Target, a DUF4280 domain-containing protein from Clostridium: MAMTYVVDGAKIKCSKAIGESTLKKSDEWNLELHDKKMLTVADNKPDENVVPFKMCTSSKNPKVKESGNNQAPCKPVILKKWAKGKTDVYLKGELALNSECILSCMYGGIIKIIDDGQSE

Starting design, a 67-residue minibinder: ERPVTLYLEDVATGQLYEFRFDGGSDTGRLDPPRLEVGTRFRVRSDNLDSRARRFFEKNNILFAIID

Modelled complex:
């Protein structure tokens, strides 16, 4: 399968979450595909770029342990940029985000891109 | 402040795509089919508008070849 660039509105899934979520980019940006901002590996900020999933089920999340039903609202803890940026295209010095990139949450969730957002 | 239109040629296929630069928002827009990693463009302009050139240089956009 061809690797594609990822834009605002991309769909994501987390290995420790219920449901799908999205990526977003609302700050000023300088390159758009189909009127959607292109993302980079630095676009890893909870709420700002990574819309929280509905519920986290990770046992490493203390709120999940406290819940009594093994789930809690997703509040991602992300400390590293997206990995597997295998492109040589840079946007403002950051590697462009591609559809094979993965993002790690400190609660053990692996976030993957399931739709690059370009089809809209 | 006026939008600038130029064409990007896909180096591998020869297909032309319209690139629109809006100097007011400092934003470039391209509307290809789903853009795949590895795609490269050549800027097709005899006289590249200086605002568009500055846009490419300022933002370090590396997938476009400027002659």
């Amino acid at each position: 399968m061809a690797m594609t660039y990822v834009v605002d509105g991309a769909k994501i899934k987390c290995s420790k979450a219920i449901g799908e979520s999205t990526l977003k980019k609302s700050d000023e940006w300088n390159l758009e595909l189909h009127d959607k901002k292109m993302l980079t590996v630095a676009d890893n900020k909870p709420d700002e770029n990574v819309v929280p999933f509905k519920m986290c089920t990770s046992s490493k999340n203390p709120k999940v342990k406290e819940s009594g039903n093994n789930q809690a609202p997703c509040k991602p803890v992300i400390l590293k940029k997206w990995a597997k940026g295998k492109t040589d295209v840079y946007l403002k010095g950051e590697l462009a985000l591609n559809s094979e990139c993965i993002l790690s949450c400190m609660y053990g969730g692996i976030i993957k891109i399931i739709d690059d957002g370009q089809s809209e | 402040e006026r939008p600038v239109t130029l064409y990007l040629e896909d180096v591998a296929t020869g297909q032309l795509y319209e690139f629109r630069f809006d100097g007011g928002s400092d934003t470039g827009r391209l509307d290809p089919p789903r853009l795949e990693v590895g795609t490269r463009f050549r800027v097709r302009s005899d006289n590249l508008d200086s605002r568009a050139r500055r846009f490419f240089e300022k933002n370090n956009i590396l997938f476009a070849i400027i002659d």

All structures and binding effects described here were predicted by computation, and none was measured at the bench.

At the starting site, the binder's third strand (G28 to L30) paired backbone to backbone with target N30, E32 and H34. The following binder loop ran along the target's N-terminal segment, with L35 against target Y5 and L33, and V37 against target M3, T4, Y5 and T87. Binder F63 rested on target L31 and V89. Each trial was made on the best design so far, called the working design, and compared with it.

## Trial 1: T27P

Binder T27, just before the pairing strand, hydrogen-bonded to the backbone of target W29 and touched target E32. Proline here was predicted to be severely damaging. No reliable binding pose emerged, perhaps because proline restricts the backbone and cannot donate a hydrogen bond.

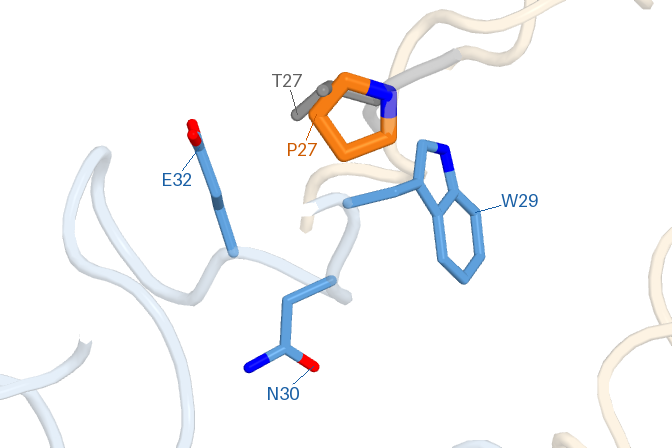
T27P beside target W29, N30 and E32, with the old side chain gray, the new one orange and target residues blue. These views use one predicted model apiece and draw its polar contacts as dashes; only those that persist from model to model count as bonds in the text.

## Trial 2: N60V

Binder loop residue N60 only grazed target Y90. Valine was predicted to be tolerated, with no clear gain, and was not kept. V60 formed a backbone hydrogen bond with target Y90, and binder I61 met target V89, but these added contacts brought no evident benefit.

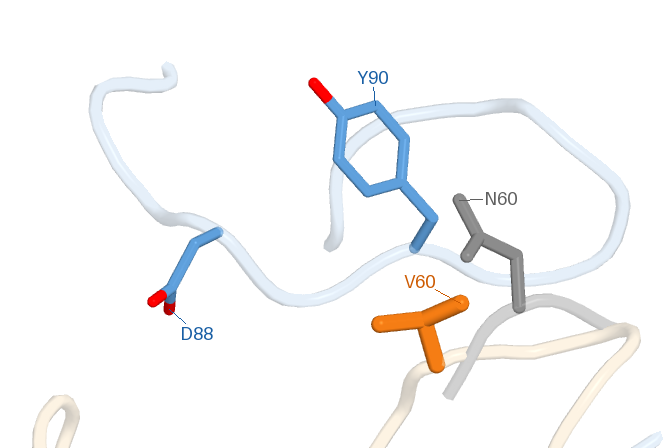
N60V near target D88 and Y90, with the old binder laid onto the new pose.

## Trial 3: P32E, V37F and R40F

In the binder loop, P32 hydrogen-bonded through its backbone to target H34, V37 lay against target M3, T4, Y5 and T87, and R40 formed a salt bridge with target D88. Together the edits were predicted to be highly damaging. The binder could not be placed with confidence. Crowding at position 37 was plausible, though no edit was isolated.

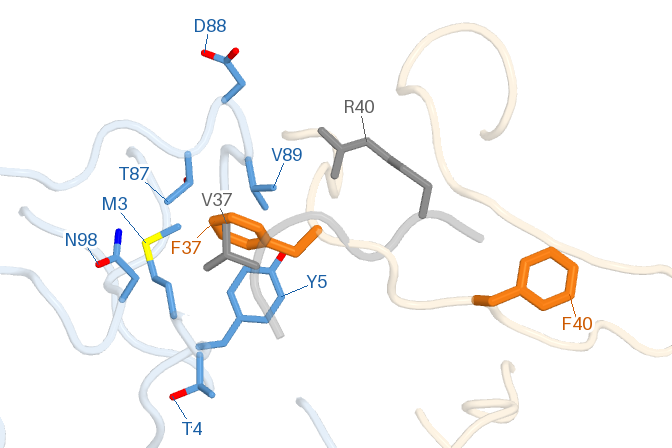
V37F and R40F with target M3, T4, Y5, T87 and D88.

## Trial 4: L30Y

Binder L30 paired with the backbone of target E32 and H34, its side chain against target L33. The prediction for tyrosine was strongly damaging, with no dependable pose. Its larger, polar-tipped ring may not have fitted beside the paired strands.

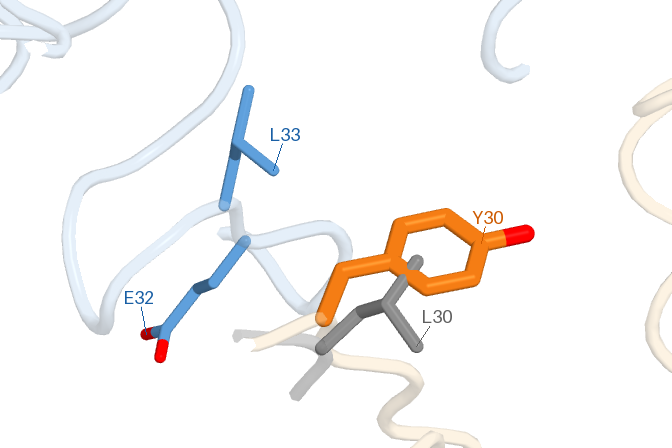
L30Y beside target E32 and L33.

## Trial 5: P32E, L35R and L62M

Binder P32 bonded to target H34, and binder L62 brushed target D88. Binder L35 covered target Y5 and L33, its backbone bonding to target Y5 and Q118. This combination was predicted to be very damaging and left the pose uncertain. A charge at the hydrophobic position 35 was one possible cause, inseparable here from the other edits.

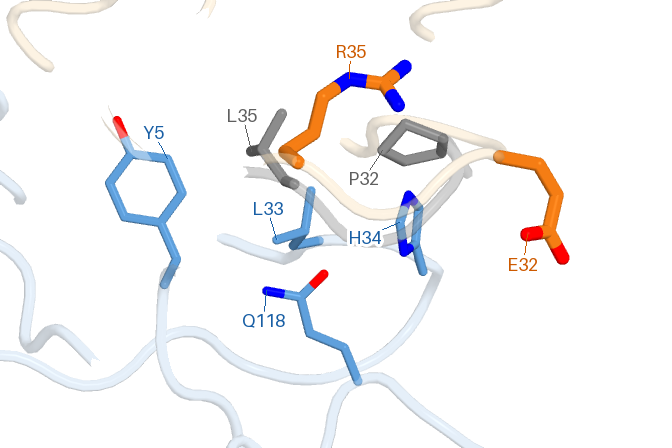
L35R and P32E with target Y5, L33, H34 and Q118.

## Trial 6: G28A

Binder strand residue G28 made backbone hydrogen bonds with target N30 and E32. Alanine was predicted to be damaging. No trustworthy pose remained, suggesting that in this design even a methyl group could disturb strand pairing.

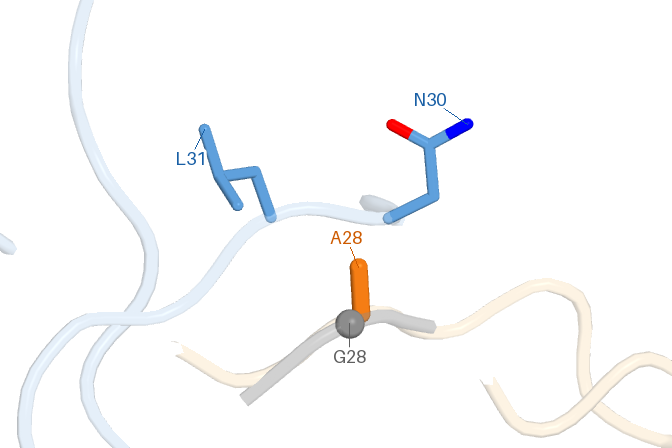
G28A beside target N30 and L31.

## Trial 7: L35A, L62Y and F63Y

Binder L35 sat on target Y5 and L33, binder L62 skimmed target D88, and binder F63 contacted target L31 and V89. The set was predicted to be heavily damaging, and no convincing complex formed. Lost hydrophobic contact at position 35 or an added hydroxyl at 63 could have contributed, but their effects were not separated.

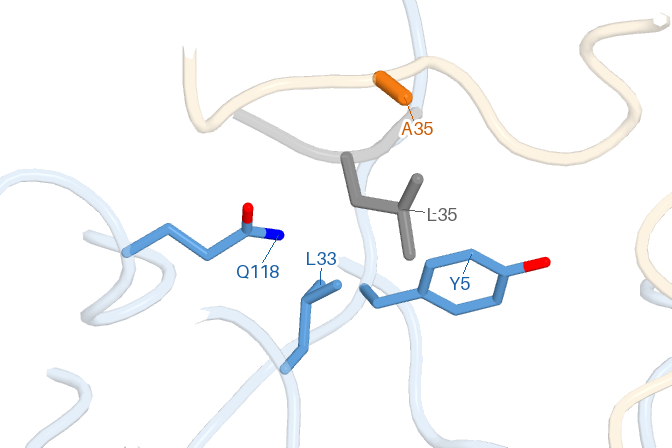
L35A with target Y5, L33 and Q118.

## Trial 8: L35Q

This edit changed only binder L35, the leucine lying on target Y5 and L33. Glutamine was predicted to be severely damaging. The pose became unreliable, probably because a polar amide suited that aromatic and aliphatic patch poorly.

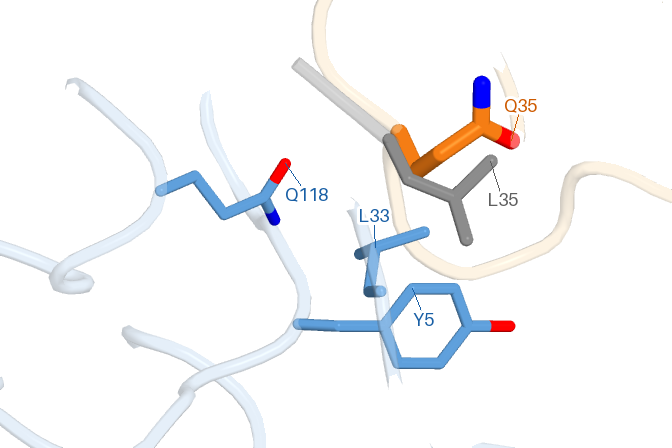
L35Q with target Y5, L33 and Q118.

## Trial 9: P32I

Binder P32, just past the strand, made a backbone hydrogen bond to target H34. Isoleucine was predicted to be advantageous and entered the working design. I32 itself only brushed target L33 and H34. Binder F19 gained contact with target L31, binder T27 with target N30, and binder R29 with the backbone of target H34, while binder D31 and R34 lost packing on target H34 and T4, respectively. Removing proline's constraint may have let the neighbouring strand settle differently.

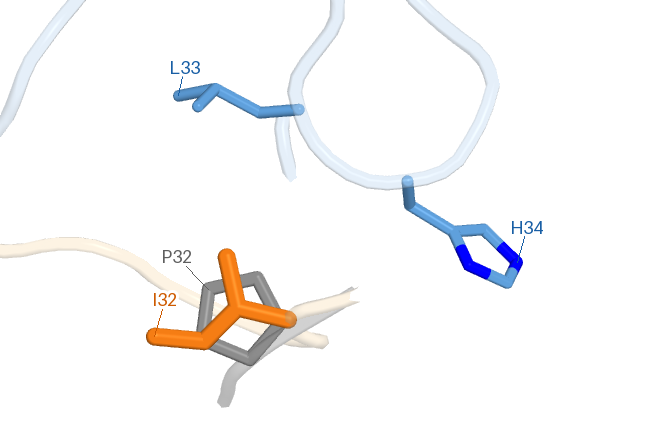
P32I beside target L33 and H34.

## Trial 10: R34T

Binder loop residue R34 formed a salt bridge with target D116. Threonine was predicted to be tolerated, and the working design stayed unchanged. T34 lightly touched target T4 and Q118, binder N59 gained a hydrogen bond to target N30, and binder R29 lost its salt bridge with target E32. Neither bridge appeared essential.

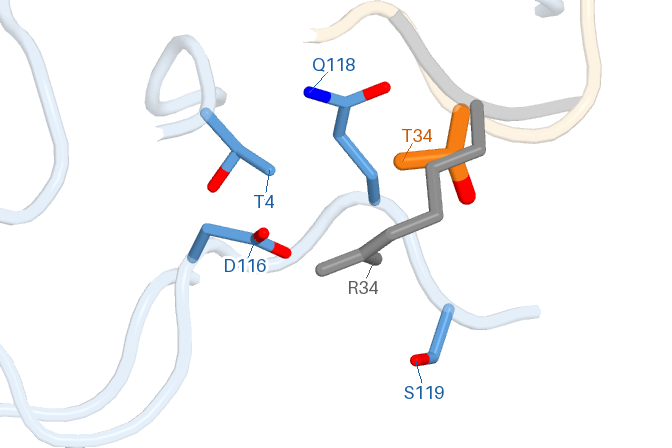
R34T with target T4, D116, Q118 and S119.

## Trial 11: G28F

Binder G28 still paired with target N30 and E32. Phenylalanine there was predicted to be highly damaging, yielding no credible pose. The closely paired strands probably left too little room for a ring.

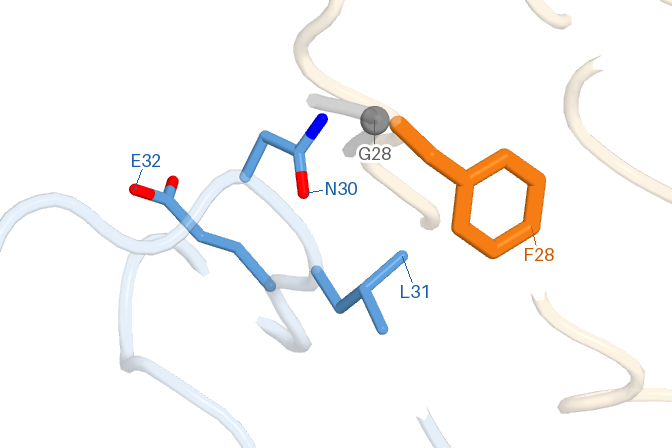
G28F beside target N30, L31 and E32.

## Trial 12: N60Q

In the working design, binder N60 hydrogen-bonded to the backbone of target D88. The longer amide was predicted to be neutral and was not adopted. Q60 leaned on target Y90 instead. As with valine, side-chain identity seemed to matter little here.

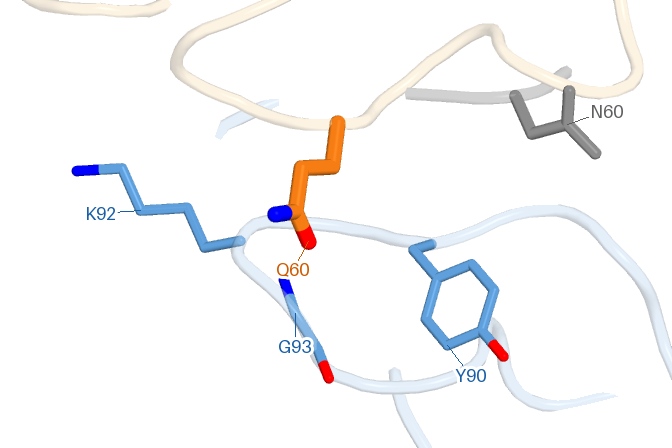
N60Q near target Y90, K92 and G93, with the old binder laid onto the new pose.

## Trial 13: L35M

Binder L35 rested on target Y5 and L33, with backbone bonds to target Y5 and Q118. Methionine was predicted to be tolerated, though leucine stayed. M35 preserved all these contacts, with some shifts elsewhere, including binder V37 leaving target T87. The contrast with glutamine suggested that the patch needed a hydrophobic side chain.

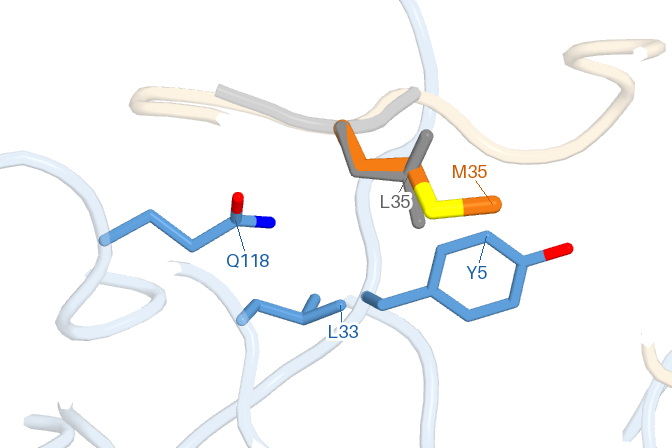
L35M with target Y5, L33 and Q118.

## Trial 14: R29Y, L30N and E36K

Binder R29 formed a salt bridge with target E32 and bonded to the backbone of target H34. Binder L30 lay on target L33, and binder E36 on target A2. Changing all three was predicted to be strongly damaging, and the binder had no well-defined placement. Losing leucine's hydrophobic contact may have mattered, although the other edits could share the blame.

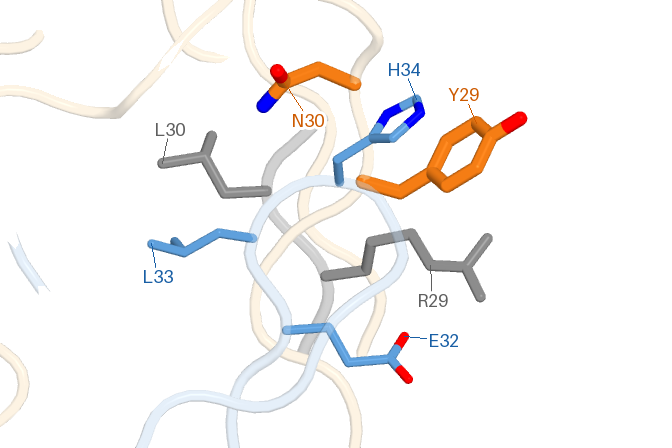
R29Y and L30N near target E32, L33 and H34, with the variant laid onto the earlier design's pose.

## Trial 15: D49A, L62K and A64P

Binder D49, in the helix, and L62 and A64, in the C-terminal loop, had no consistent target contact. The combination was predicted to be strongly advantageous, and all three edits were carried forward.

K62 packed against target Y90 and paired with its backbone, while P64 met target D88 and V89. Binder D26, R29 and I32 also gained contacts with target N30, D35 and L33, respectively. Lysine's long aliphatic stem can lie along an aromatic ring, and proline may have steadied the loop, but no single edit could be credited.

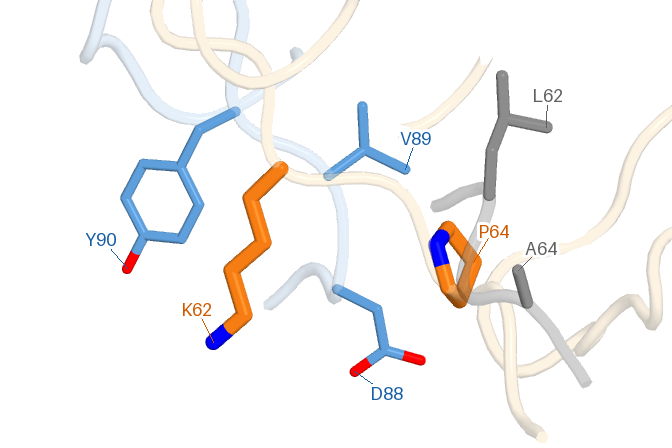
L62K and A64P with target D88, V89 and Y90, with the old binder laid onto the new pose.

## Trial 16: G28A

Alanine again replaced binder G28, which paired with target N30 and E32 in the updated working design. This time it was predicted to be tolerated, but was not kept. A28 retained the bond to target E32 and lost that to target N30, while binder F19, D26 and P64 also shed contacts. The added interface around target Y90 may have cushioned the disturbance.

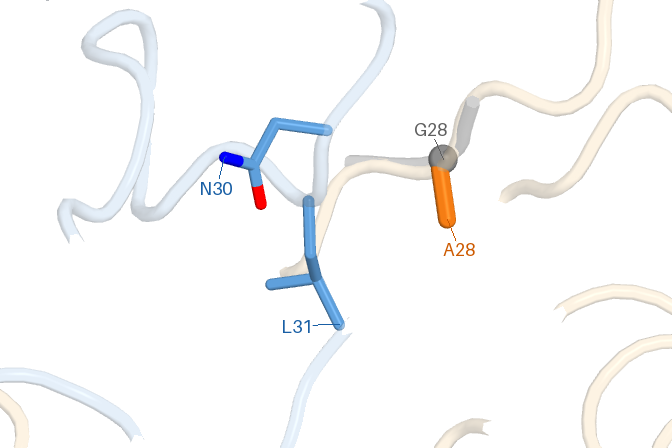
G28A beside target N30 and L31.

## Trial 17: I32G

Binder I32 now packed against target L33. Removing its side chain was predicted to be damaging. Binder G32 and P33 made backbone hydrogen bonds to target H34, but binder R29 lost its contacts with that histidine and its salt bridge with target E32. Isoleucine probably supplied both hydrophobic contact and useful restraint on the loop.

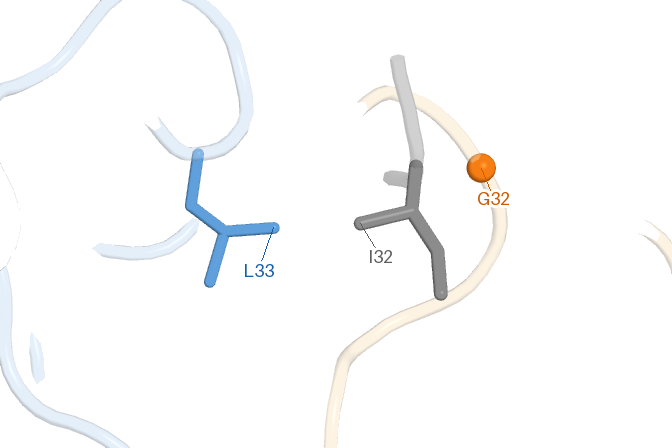
I32G beside target L33.

## Trial 18: P33Y, L35V and V37I

Binder P33 scarcely reached target Q118, while binder L35 and V37 paired with the backbone of target Y5 and M3, respectively, and packed around target Y5. The prediction for this set was severely damaging, without a reliable pose. Positions 35 and 37 stayed hydrophobic, so either their shape mattered or replacing the proline may have upset the loop.

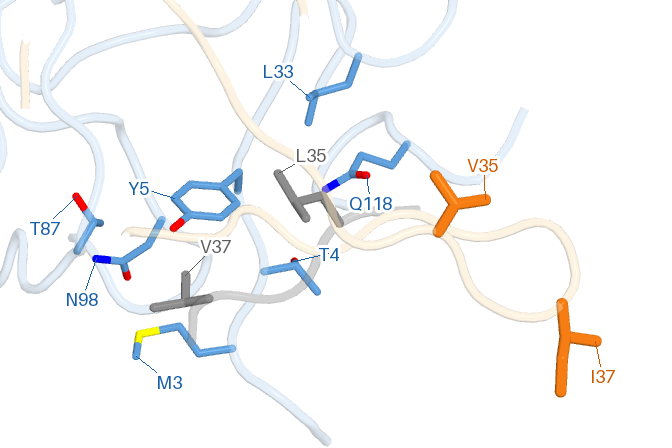
V37I and L35V near target M3, T4, Y5, L33 and T87, with the variant laid onto the earlier design's pose.

## Trial 19: D31F, F55I and I61L

Binder D31 hydrogen-bonded to target H34, binder helix residue F55 grazed target L31, and binder I61 contacted target L31 and L91. These edits were predicted to be very damaging. F31 only brushed target H34, I55 made no lasting contact, and L61 kept target L91 alone. Binder D26, R29 and I32 lost contacts too. The missing hydrogen bond and thinner cover of target L31 were plausible causes, neither tested alone.

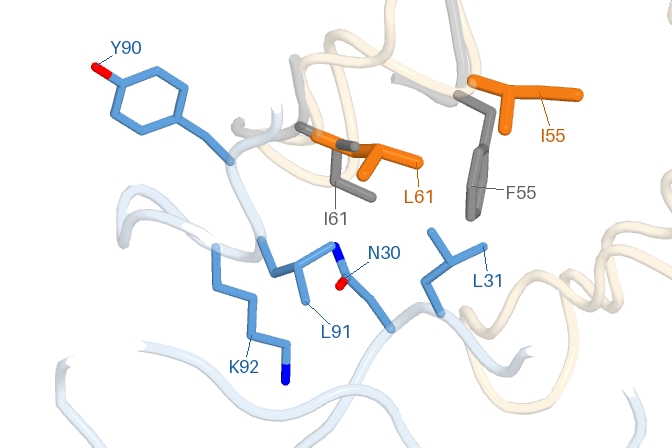
I61L and F55I with target N30, L31, Y90, L91 and K92.

## The final design

The best design carried P32I, D49A, L62K and A64P. Together these were predicted to be strongly advantageous over the start, with a confidently modelled interface.

Final sequence: ERPVTLYLEDVATGQLYEFRFDGGSDTGRLDIPRLEVGTRFRVRSDNLASRARRFFEKNNIKFPIID

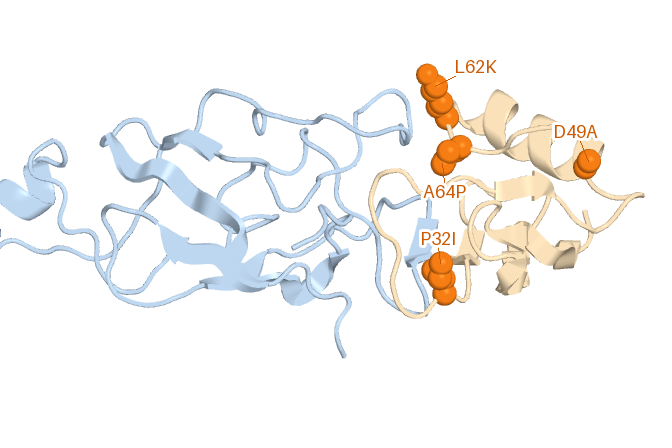
The final complex, with the target pale blue, the binder pale orange and side chains that differ from the start as orange spheres.

The predictions favored a binder strand at positions 28 to 30, paired with target N30, E32 and H34, with glycine at 28 and leucine at 30. In the next loop they favored isoleucine at 32 against target L33, and leucine or methionine at 35 against target Y5 and L33. Binder D31, V37, I61 and F63 also carried contacts, though they were only edited in groups. The largest gain accompanied an extended interface along target D88 to Y90, made by binder K62 and P64, which arrived together with D49A.

Binder positions 34 and 60 accepted the substitutions tried. The choices to avoid, by these predictions, were proline at 27, aromatic bulk at 28 or 30, glycine at 32 and a polar side chain at 35.